# Design review: a nanobody against ferrous iron transport protein A

Target, ferrous iron transport protein A from Gammaproteobacteria: MIKAVFSLLPNILAKLSSSKNQTTIQNRQVKKLYNAELSRMYTIENVASNDPKMNDFLFTLGCFKGQQVTLISHLSGNYVIAVKDARYSIDADLAKAIILV

Starting nanobody, numbered sequentially along its chain: QVQLVESGGGSVQAGGSLRLSCAASGTTLSDYVLGWFRQAPGKEREGVAALFASRGRTYYADSVKGRFTVSLDNAKNTVYLQMNSLKPEDTALYYCAAREVPEGGVSGYGDKIYWGQGTQVTVSA

Predicted structure:
Amino acid sequence: MIKAVFSLLPNILAKLSSSKNQTTIQNRQVKKLYNAELSRMYTIENVASNDPKMNDFLFTLGCFKGQQVTLISHLSGNYVIAVKDARYSIDADLAKAIILV
Amino acid sequence: QVQLVESGGGSVQAGGSLRLSCAASGTTLSDYVLGWFRQAPGKEREGVAALFASRGRTYYADSVKGRFTVSLDNAKNTVYLQMNSLKPEDTALYYCAAREVPEGGVSGYGDKIYWGQGTQVTVSA
Repeated sequence: MIKAVFSLLPNILAKLSSSKNQTTIQNRQVKKLYNAELSRMYTIENVASNDPKMNDFLFTLGCFKGQQVTLISHLSGNYVIAVKDARYSIDADLAKAIILV
Repeated sequence: QVQLVESGGGSVQAGGSLRLSCAASGTTLSDYVLGWFRQAPGKEREGVAALFASRGRTYYADSVKGRFTVSLDNAKNTVYLQMNSLKPEDTALYYCAAREVPEGGVSGYGDKIYWGQGTQVTVSA
């Protein structure tokens, strides 16, 4: 149990959180808004989706490289985000398109 | 019903300046997010600058910060993009875009974005 601190802890945390979060942190792992920590301010690294209309739309919300965003809450596929002083409720597809640093 | 018409594109040498205009009809722009986008040949369209008209809030892509300025003239219902210190990599077809900002936020990306026809900017070395 205690010995999970070095080598087993990431695996245990991943298993304990598998019902909530499938993302495993690795050197190449990309953090996205949909699995971000609540109430933590992040900087947007990129907006990436296969739908150019979605990327354009996110730009009009202020969601693009270099801007800051905070995940306020999420429930049932709705993500409440804050961009500067504005709050938006976005769906999971939009939240998955926002890449964080 | 909303129509956007860009103008002011052209050819300029590196280091030069241009001012793009986007005149709107069919609505007033005060309730819109006004954006400038560009698309270079063989590249995806990218956002350049945005203006949230109701609060005067502006955003700029990192590649244009300090060089480009977006502004709105409410009396002329026209948004501008002042482009200074132009570089060859700024060469692109520039589009004006407008999206209405509903109170209460956004659930999906279904809201309509109105686009202009585009105006060409060419920056030679």

All structures here are computed, and every binding effect is a prediction drawn from them, not a measurement.

Round 1. Binder Val33 (CDR1), against target Thr60, goes to Ala, and Val106 (CDR3), which touches target Phe57 and shares a backbone hydrogen bond with Ser89, goes to Leu. Introduced into the starting design, the pair produces a predicted loss in binding. No reliable pose emerges, and neither mutation can be singled out.

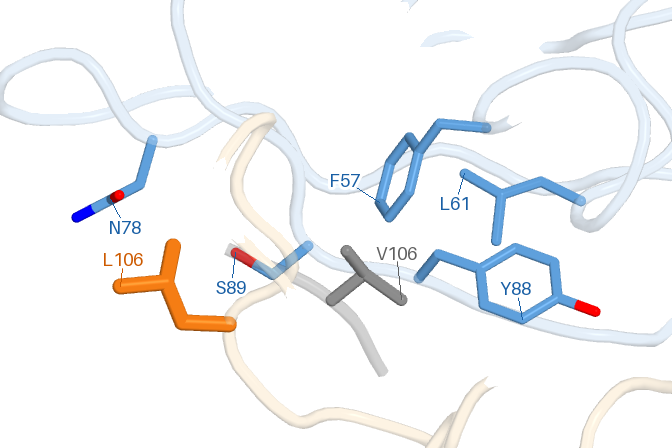
Val106 to Leu near target Phe57 and Ser89, with the old side chain gray, the new one orange and target residues blue. In every panel, a dashed line is a polar contact in that particular model; some don't hold up in repeat predictions, and the text doesn't count them.

Round 2. In CDR3, Asp111 goes to Gly and Ile113 to Pro; both touch target Phe57, and Ile113 also meets Asp56. For this variant, binding probably persists about unchanged, and the start remains the running best. Both positions lose contact and binder Arg99 loosens on target Thr60, but new CDR3 contacts with target Lys53, Ala86 and Arg87 may compensate.

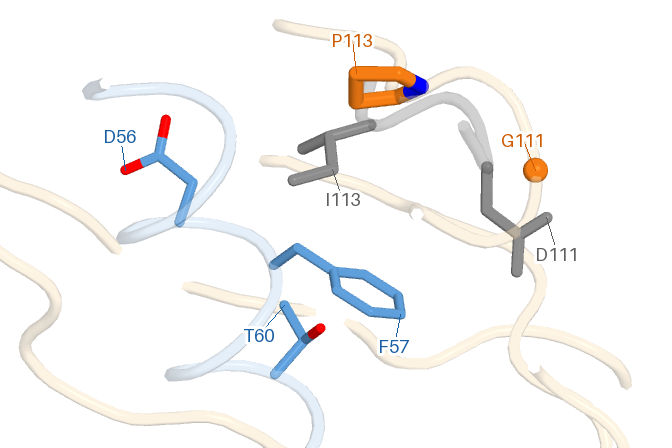
Ile113 to Pro and Asp111 to Gly, with target Asp56, Phe57 and Thr60.

Round 3. Val106 goes to Asn, and Tyr109 (CDR3), which hydrogen-bonds to target Asp51 and lies against Met54, Phe57 and Leu94, goes to Asp. Per the model, binding relative to the running best moves downward. The pose is uncertain, but a carboxylate plausibly suits neither that hydrophobic helical patch nor the acidic Asp51.

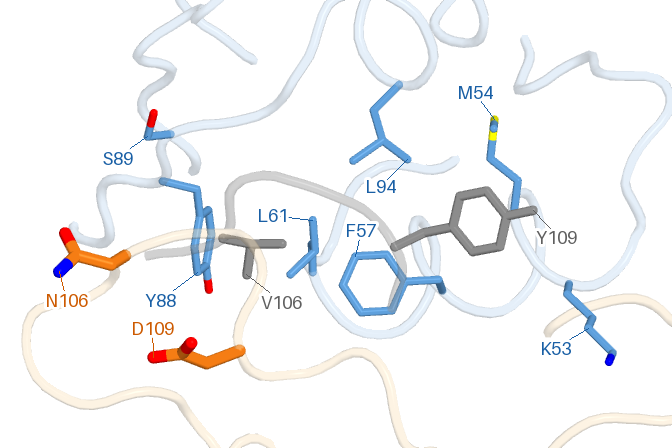
Tyr109 to Asp and Val106 to Asn, overlaid on the earlier pose near target Met54, Phe57 and Leu94.

Round 4. Arg55 (CDR2), grazing target Asp85, goes to Tyr; Gly108 (CDR3), grazing Phe57, Asp91 and Leu94, goes to Asp. Arg99 (CDR3), which rests on target Phe57 and Thr60 and hydrogen-bonds to Thr60's side chain and backbone, also becomes Asp. Together they produce a large predicted loss in binding, with no dependable pose. Asp99 probably cannot replace arginine's reach or hydrogen-bond donors.

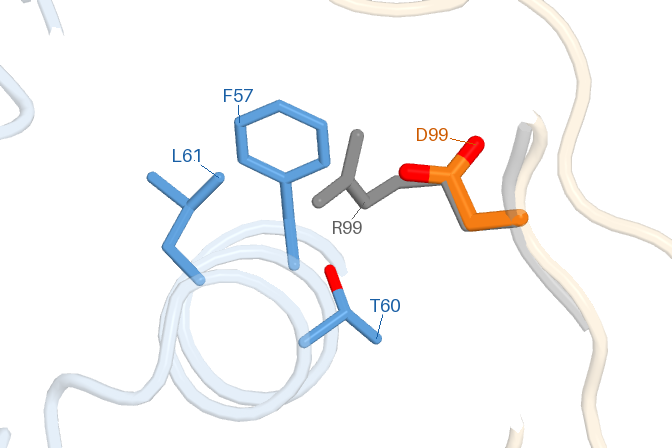
Arg99 to Asp, overlaid on the earlier pose near target Phe57, Thr60 and Leu61.

Round 5. Tyr59 (CDR2), against target Gly62, Phe64 and Lys84, goes to Pro, and Asp111, beside target Phe57, to Gly. For this variant, binding probably deteriorates sharply, and the placement is unresolved. Gly111 was tolerated in round 2, so suspicion falls on proline, which may distort the binder's backbone.

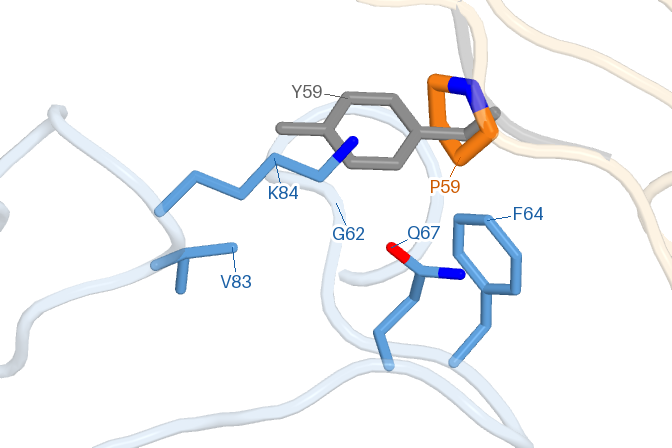
Tyr59 to Pro, overlaid on the earlier pose near target Gly62, Phe64 and Lys84.

Round 6. Arg99, bonded to target Thr60, goes to Glu, and Tyr109, bonded to target Asp51, goes to Phe. Per the model, binding moves far downward. No trustworthy complex results, perhaps because both side chains give up their hydrogen-bond donors.

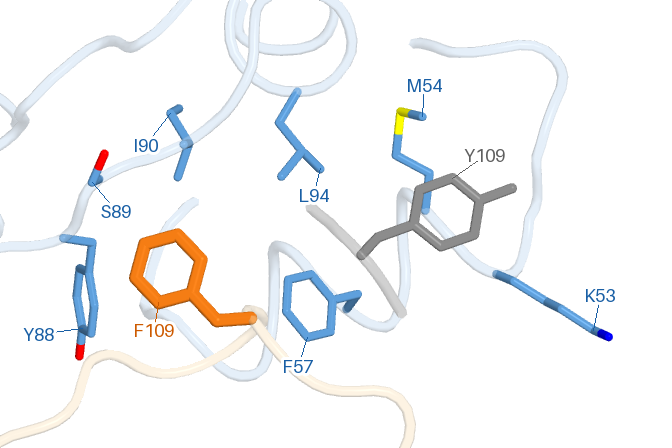
Tyr109 to Phe, overlaid on the earlier pose near target Met54, Phe57 and Leu94.

Round 7. In CDR3, Val106, backbone-bonded to target Ser89, goes to Pro; Ser107, skimming target Ser89 to Asp91, goes to Thr; and Gly110, without a steady contact, goes to Asp. Introduced into the running best, they produce a large predicted loss in binding. The pose is unsettled, though proline's rigidity and missing amide hydrogen could disrupt pairing with the target strand.

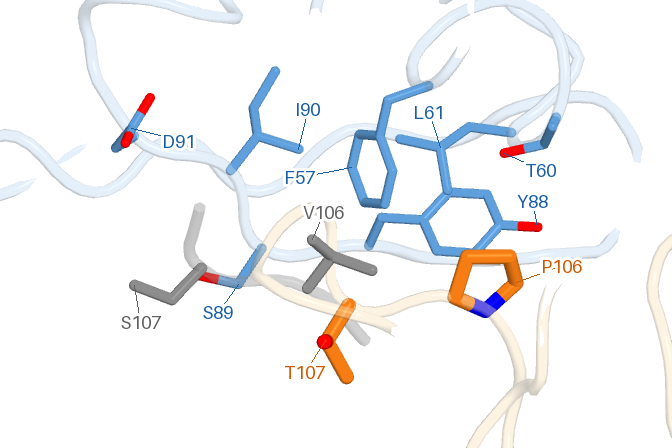
Val106 to Pro and Ser107 to Thr, overlaid on the earlier pose near target Ser89, Ile90 and Asp91.

Round 8. Pro102 (CDR3), which has no steady contact, goes to Gly, and Tyr109, on target Asp51, Met54, Phe57 and Leu94, goes to Trp. For this variant, binding probably improves, and it becomes the running best. Trp109 still touches those residues and adds Lys53, though the Asp51 hydrogen bond goes and binder Asp111 leaves target Phe57. The larger ring may cover the patch better; Gly102, still out of contact, could help by relaxing the loop.

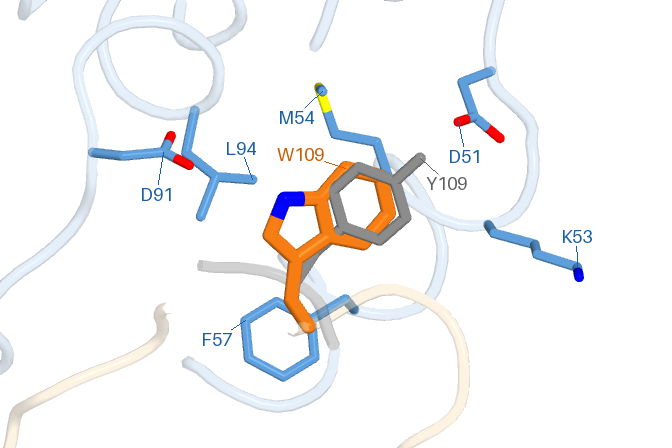
Tyr109 to Trp among target Asp51, Lys53, Met54, Phe57 and Leu94.

Round 9. Arg99, on target Phe57 and Thr60, goes to Asn, and Val106, backbone-bonded to target Ser89, goes to Leu. Per the model, binding relative to the new running best moves steeply downward, without a credible pose. Asn can donate hydrogen bonds but may be too short to reach Thr60.

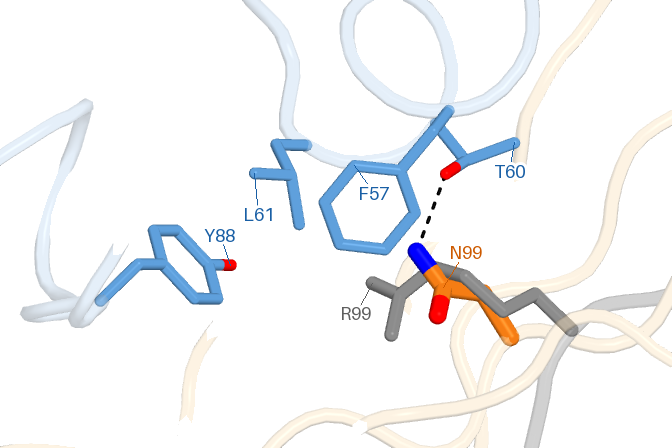
Arg99 to Asn near target Phe57, Thr60 and Leu61.

Round 10. Phe52 (CDR2), now against target Tyr88, goes to Ile; Arg99, on target Thr60, to Ser; and Asp111, just brushing target Lys53, to Tyr. Combined, they produce a large predicted loss in binding. The model cannot place the binder reliably, and tiny Ser99 likely leaves arginine's site unfilled.

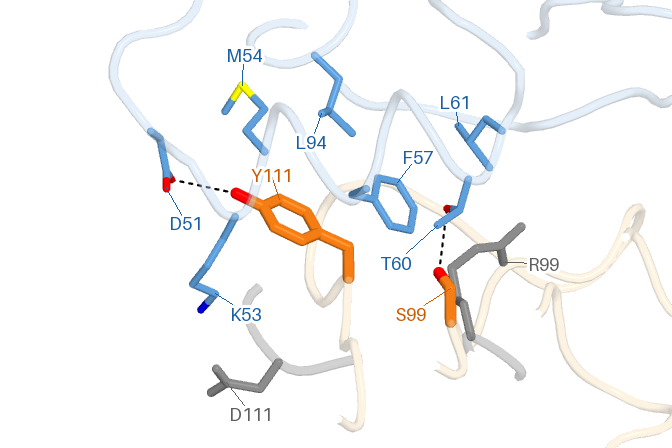
Arg99 to Ser and Asp111 to Tyr near target Lys53, Phe57 and Thr60.

Round 11. Val33, against target Thr60, goes to Arg, and Gly104 (CDR3), lightly touching target Ser89, goes to Asn. For this variant, binding probably deteriorates greatly. The pose is doubtful, but a long, charged side chain at 33 might crowd binder Arg99, which also uses Thr60.

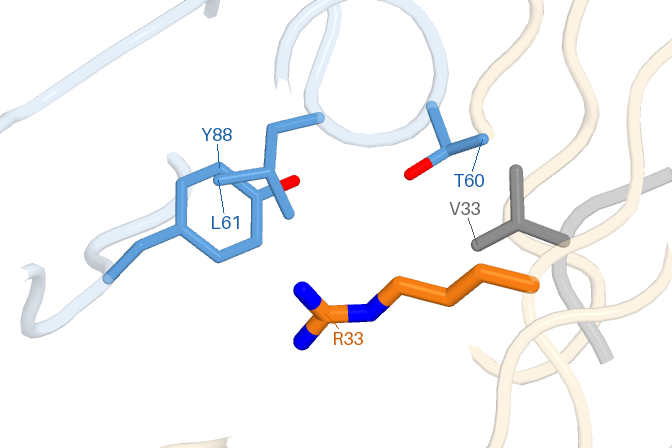
Val33 to Arg near target Thr60, Leu61 and Tyr88.

Round 12. Val106, paired with target Ser89, goes to Gly; Gly110, grazing target Lys53, to Met; and Ile113, on target Asp56 and Phe57, to Val. Per the model, binding moves far downward, with no settled pose. Lost hydrophobic bulk at 106 or an altered CDR3 shape could be responsible.

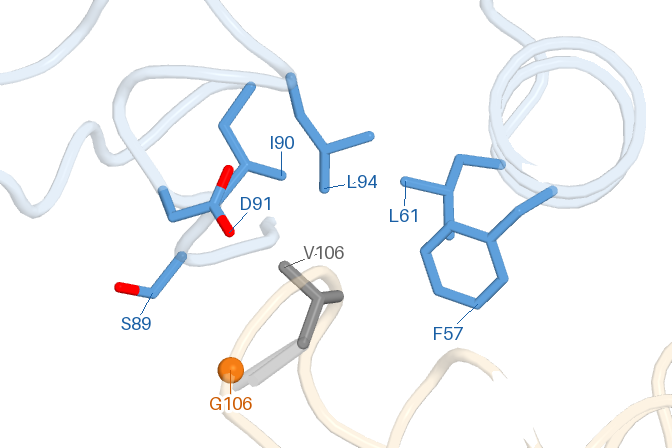
Val106 to Gly, overlaid on the earlier pose near target Ser89, Ile90 and Asp91.

Round 13. Thr58 (CDR2), brushing target Lys84, goes to Asn; Arg99, on target Phe57 and Thr60, to Leu; and Asp111, near target Lys53, to Ala. Introduced into the running best, they produce a large predicted loss in binding and no convincing pose. Leucine offers packing but no side-chain hydrogen bonds, which may be insufficient at 99.

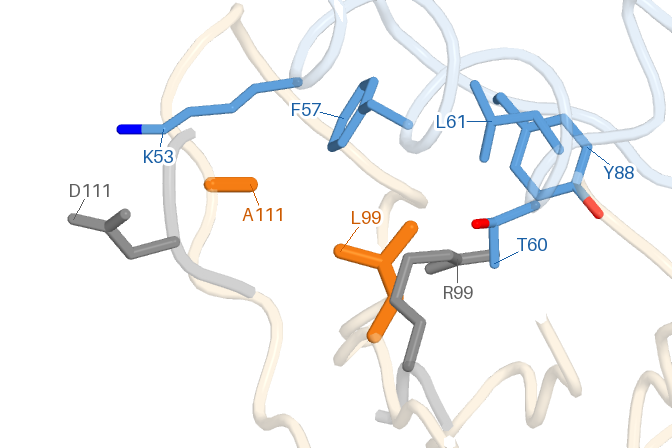
Arg99 to Leu and Asp111 to Ala near target Lys53, Phe57 and Thr60.

Round 14. Arg99, bonded to target Thr60, goes to Trp, and Gly110, at the edge of target Lys53, goes to Phe. For this variant, binding probably deteriorates severely, and the pose is indeterminate. A rigid indole may not reproduce arginine's geometry, and Phe110 could strain the loop.

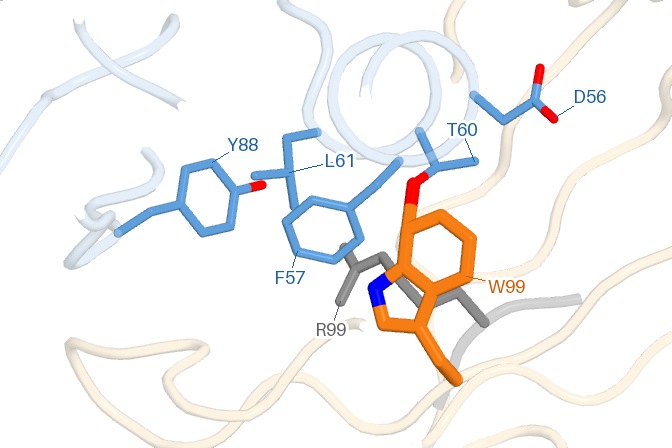
Arg99 to Trp near target Asp56, Phe57 and Thr60.

Round 15. Tyr59, against target Gly62, Phe64 and Lys84, goes to Asp, and Gly104, skimming target Ser89, goes to Ala. Per the model, binding moves far upward, giving a new running best. Asp59 keeps Phe64 and forms a salt bridge with Lys84, while Ala104 meets target Tyr88. Binder Arg57 gains hydrogen bonds to the target backbone at Leu61 and Val83, despite lying near the like-charged Lys84. Asp59 may offset that repulsion, but neither mutation is tested alone.

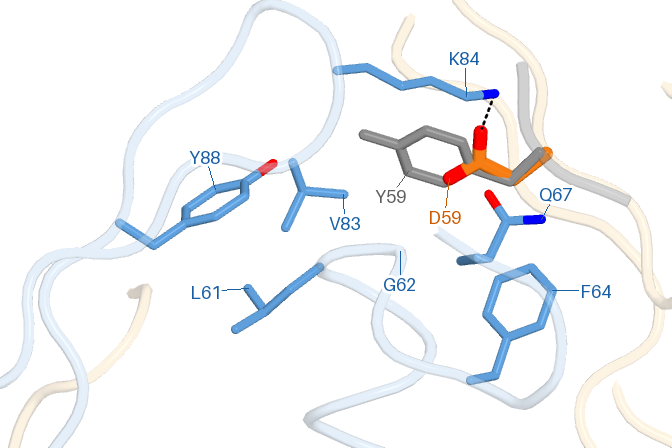
Tyr59 to Asp near target Phe64, Val83 and Lys84.

Round 16. Phe52, now on target Thr60, goes to Leu, and Gly105 (CDR3), skirting target Phe57, Ser89 to Asp91 and Leu94, goes to Asn. Introduced into the running best, the pair produces a predicted loss in binding. Neither new residue holds a contact, although binder Arg57's close approach to target Lys84 eases. Position 105 may have no room for a side chain, and Leu52 may be too small.

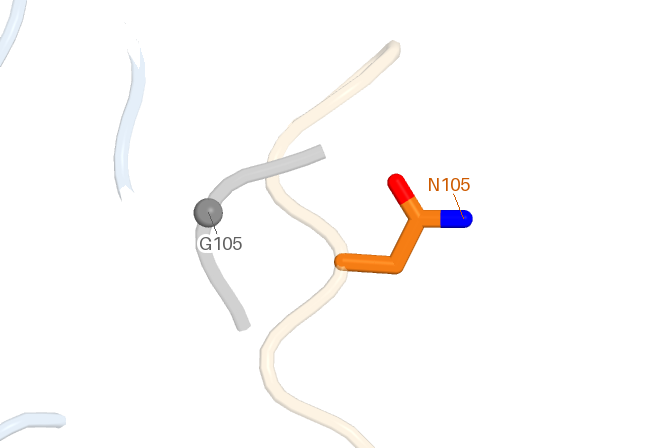
Gly105 to Asn, with the old binder overlaid on the new pose and no target residue close enough to draw.

Round 17. Val33 goes to Asn and Arg99 to Tyr, both at target Thr60; Arg55, bonded to the target's Asp85 backbone and touching Ala86, goes to Val. For this variant, binding probably deteriorates sharply. Asn33 hydrogen-bonds to target Thr60 and Tyr88, Val55 touches Lys84 and Asp85, and Tyr99 lies on Phe57, Thr60 and Leu61. However, the hydrogen bonds from binder Arg55, Arg57 and Arg99 disappear, and the new contacts apparently cannot replace them.

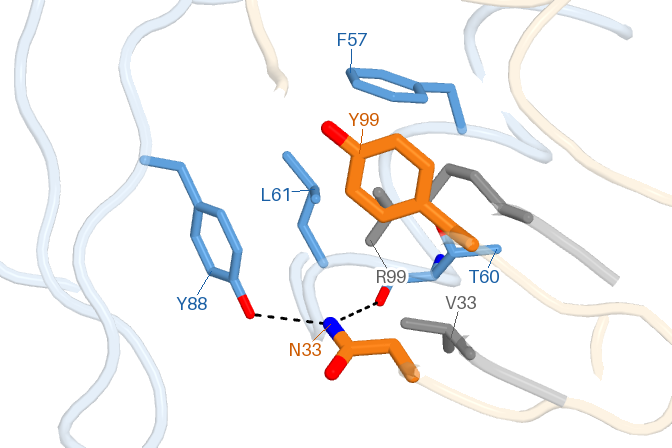
Arg99 to Tyr and Val33 to Asn near target Phe57, Thr60, Leu61 and Tyr88.

Round 18. Asp59, salt-bridged to target Lys84, goes to Phe; Gly105, alongside target Ser89, to Phe; and Trp109, covering the target's Met54 patch and now hydrogen-bonded to Asp91, to Arg. Per the model, binding moves steeply downward. Phe59 touches target Gly62, Phe64 and Lys84 without a salt bridge, Phe105 and Arg109 keep no steady contact, and binder Arg57 loses its bonds to the target backbone. Both CDR2 and CDR3 seem to lose their hold.

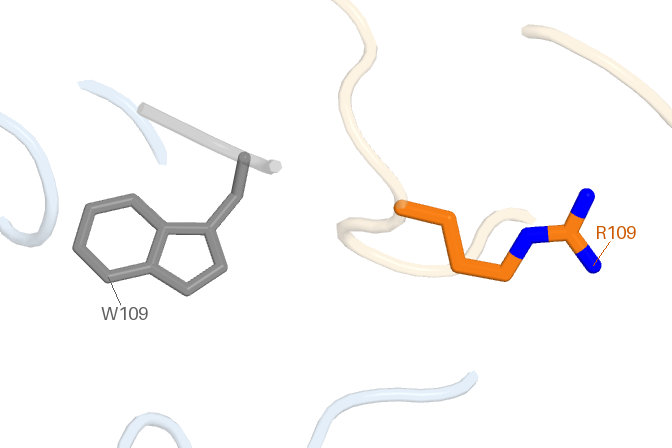
Trp109 to Arg, with the old binder overlaid on the new pose and no target residue close enough to draw.

Round 19. Leu34 (CDR1), without a steady contact, goes to Val; Val106, now only grazing target Ser89, to Leu; and Ile113, on target Asp56, to Leu. Introduced into the running best, they produce a predicted gain in binding and are kept. Leu106 lies along target Ser89, Ile90 and Asp91, and Leu113 spans Asp56, Phe57 and Thr60. Binder Gly105 gains a backbone bond to target Asp91, while Trp109 leaves target Asp51 and Val34 makes no contact. Closer packing is the likely reason. Leu106 also appeared in rounds 1 and 9, so its effect may depend on the accompanying mutations or the surrounding sequence.

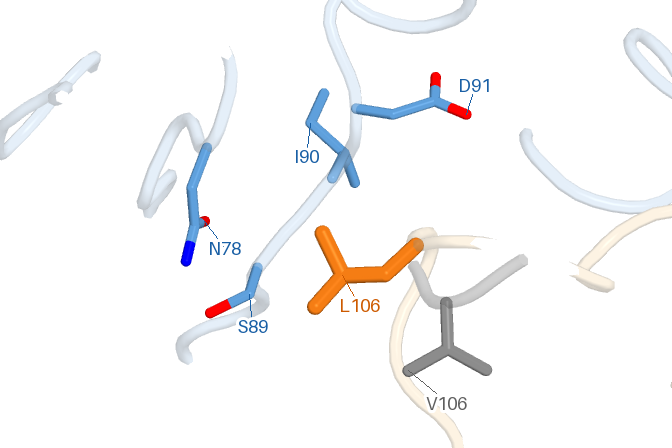
Val106 to Leu along target Ser89, Ile90 and Asp91.

The overall best is the round 19 design, which carries Leu34 to Val, Tyr59 to Asp, Pro102 to Gly, Gly104 to Ala, Val106 to Leu, Tyr109 to Trp and Ile113 to Leu. It is predicted to bind far better than the start, with a confidently modeled interface.

Final sequence: QVQLVESGGGSVQAGGSLRLSCAASGTTLSDYVVGWFRQAPGKEREGVAALFASRGRTDYADSVKGRFTVSLDNAKNTVYLQMNSLKPEDTALYYCAAREVGEAGLSGWGDKLYWGQGTQVTVSA

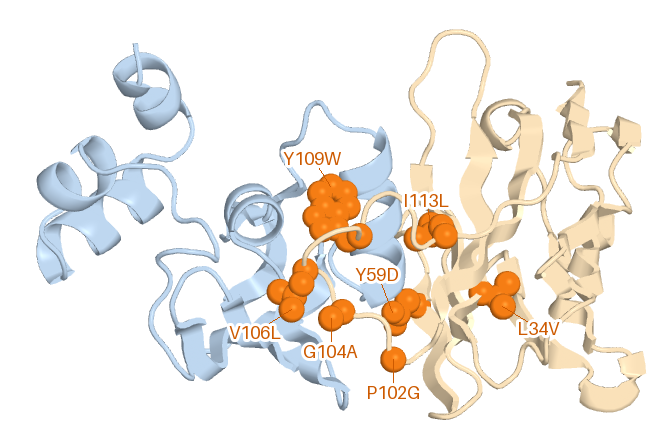
The final complex, with the target pale blue, the binder pale orange and side chains that differ from the start as orange spheres.

On the target's helical face, the predictions favor a large aromatic at binder 109 over Met54, Phe57 and Leu94, aliphatic residues at 33 and 113 against Thr60, and Arg99 hydrogen-bonded to Thr60. Every variant replacing Arg99 is predicted to bind far worse, although each carries other mutations. Binder framework residues Phe37, Arg45 and Trp115, never varied, surround target Asp56, and binder Asp111 pairs with target Lys53.

Around target Lys84 and Asp85, the predictions favor complementary charge from binder Asp59 and Arg55, with Arg57 bonding to the target backbone. Along target Ser89 to Asp91, they favor backbone pairing through binder Gly105 and hydrophobic packing from Leu106. They disfavor proline at binder 59 or 106, charge at 109, added bulk at 105 or 110, and trading the arginines' hydrogen bonds for packing alone. Since every round changes several residues, these preferences are inferences from combinations.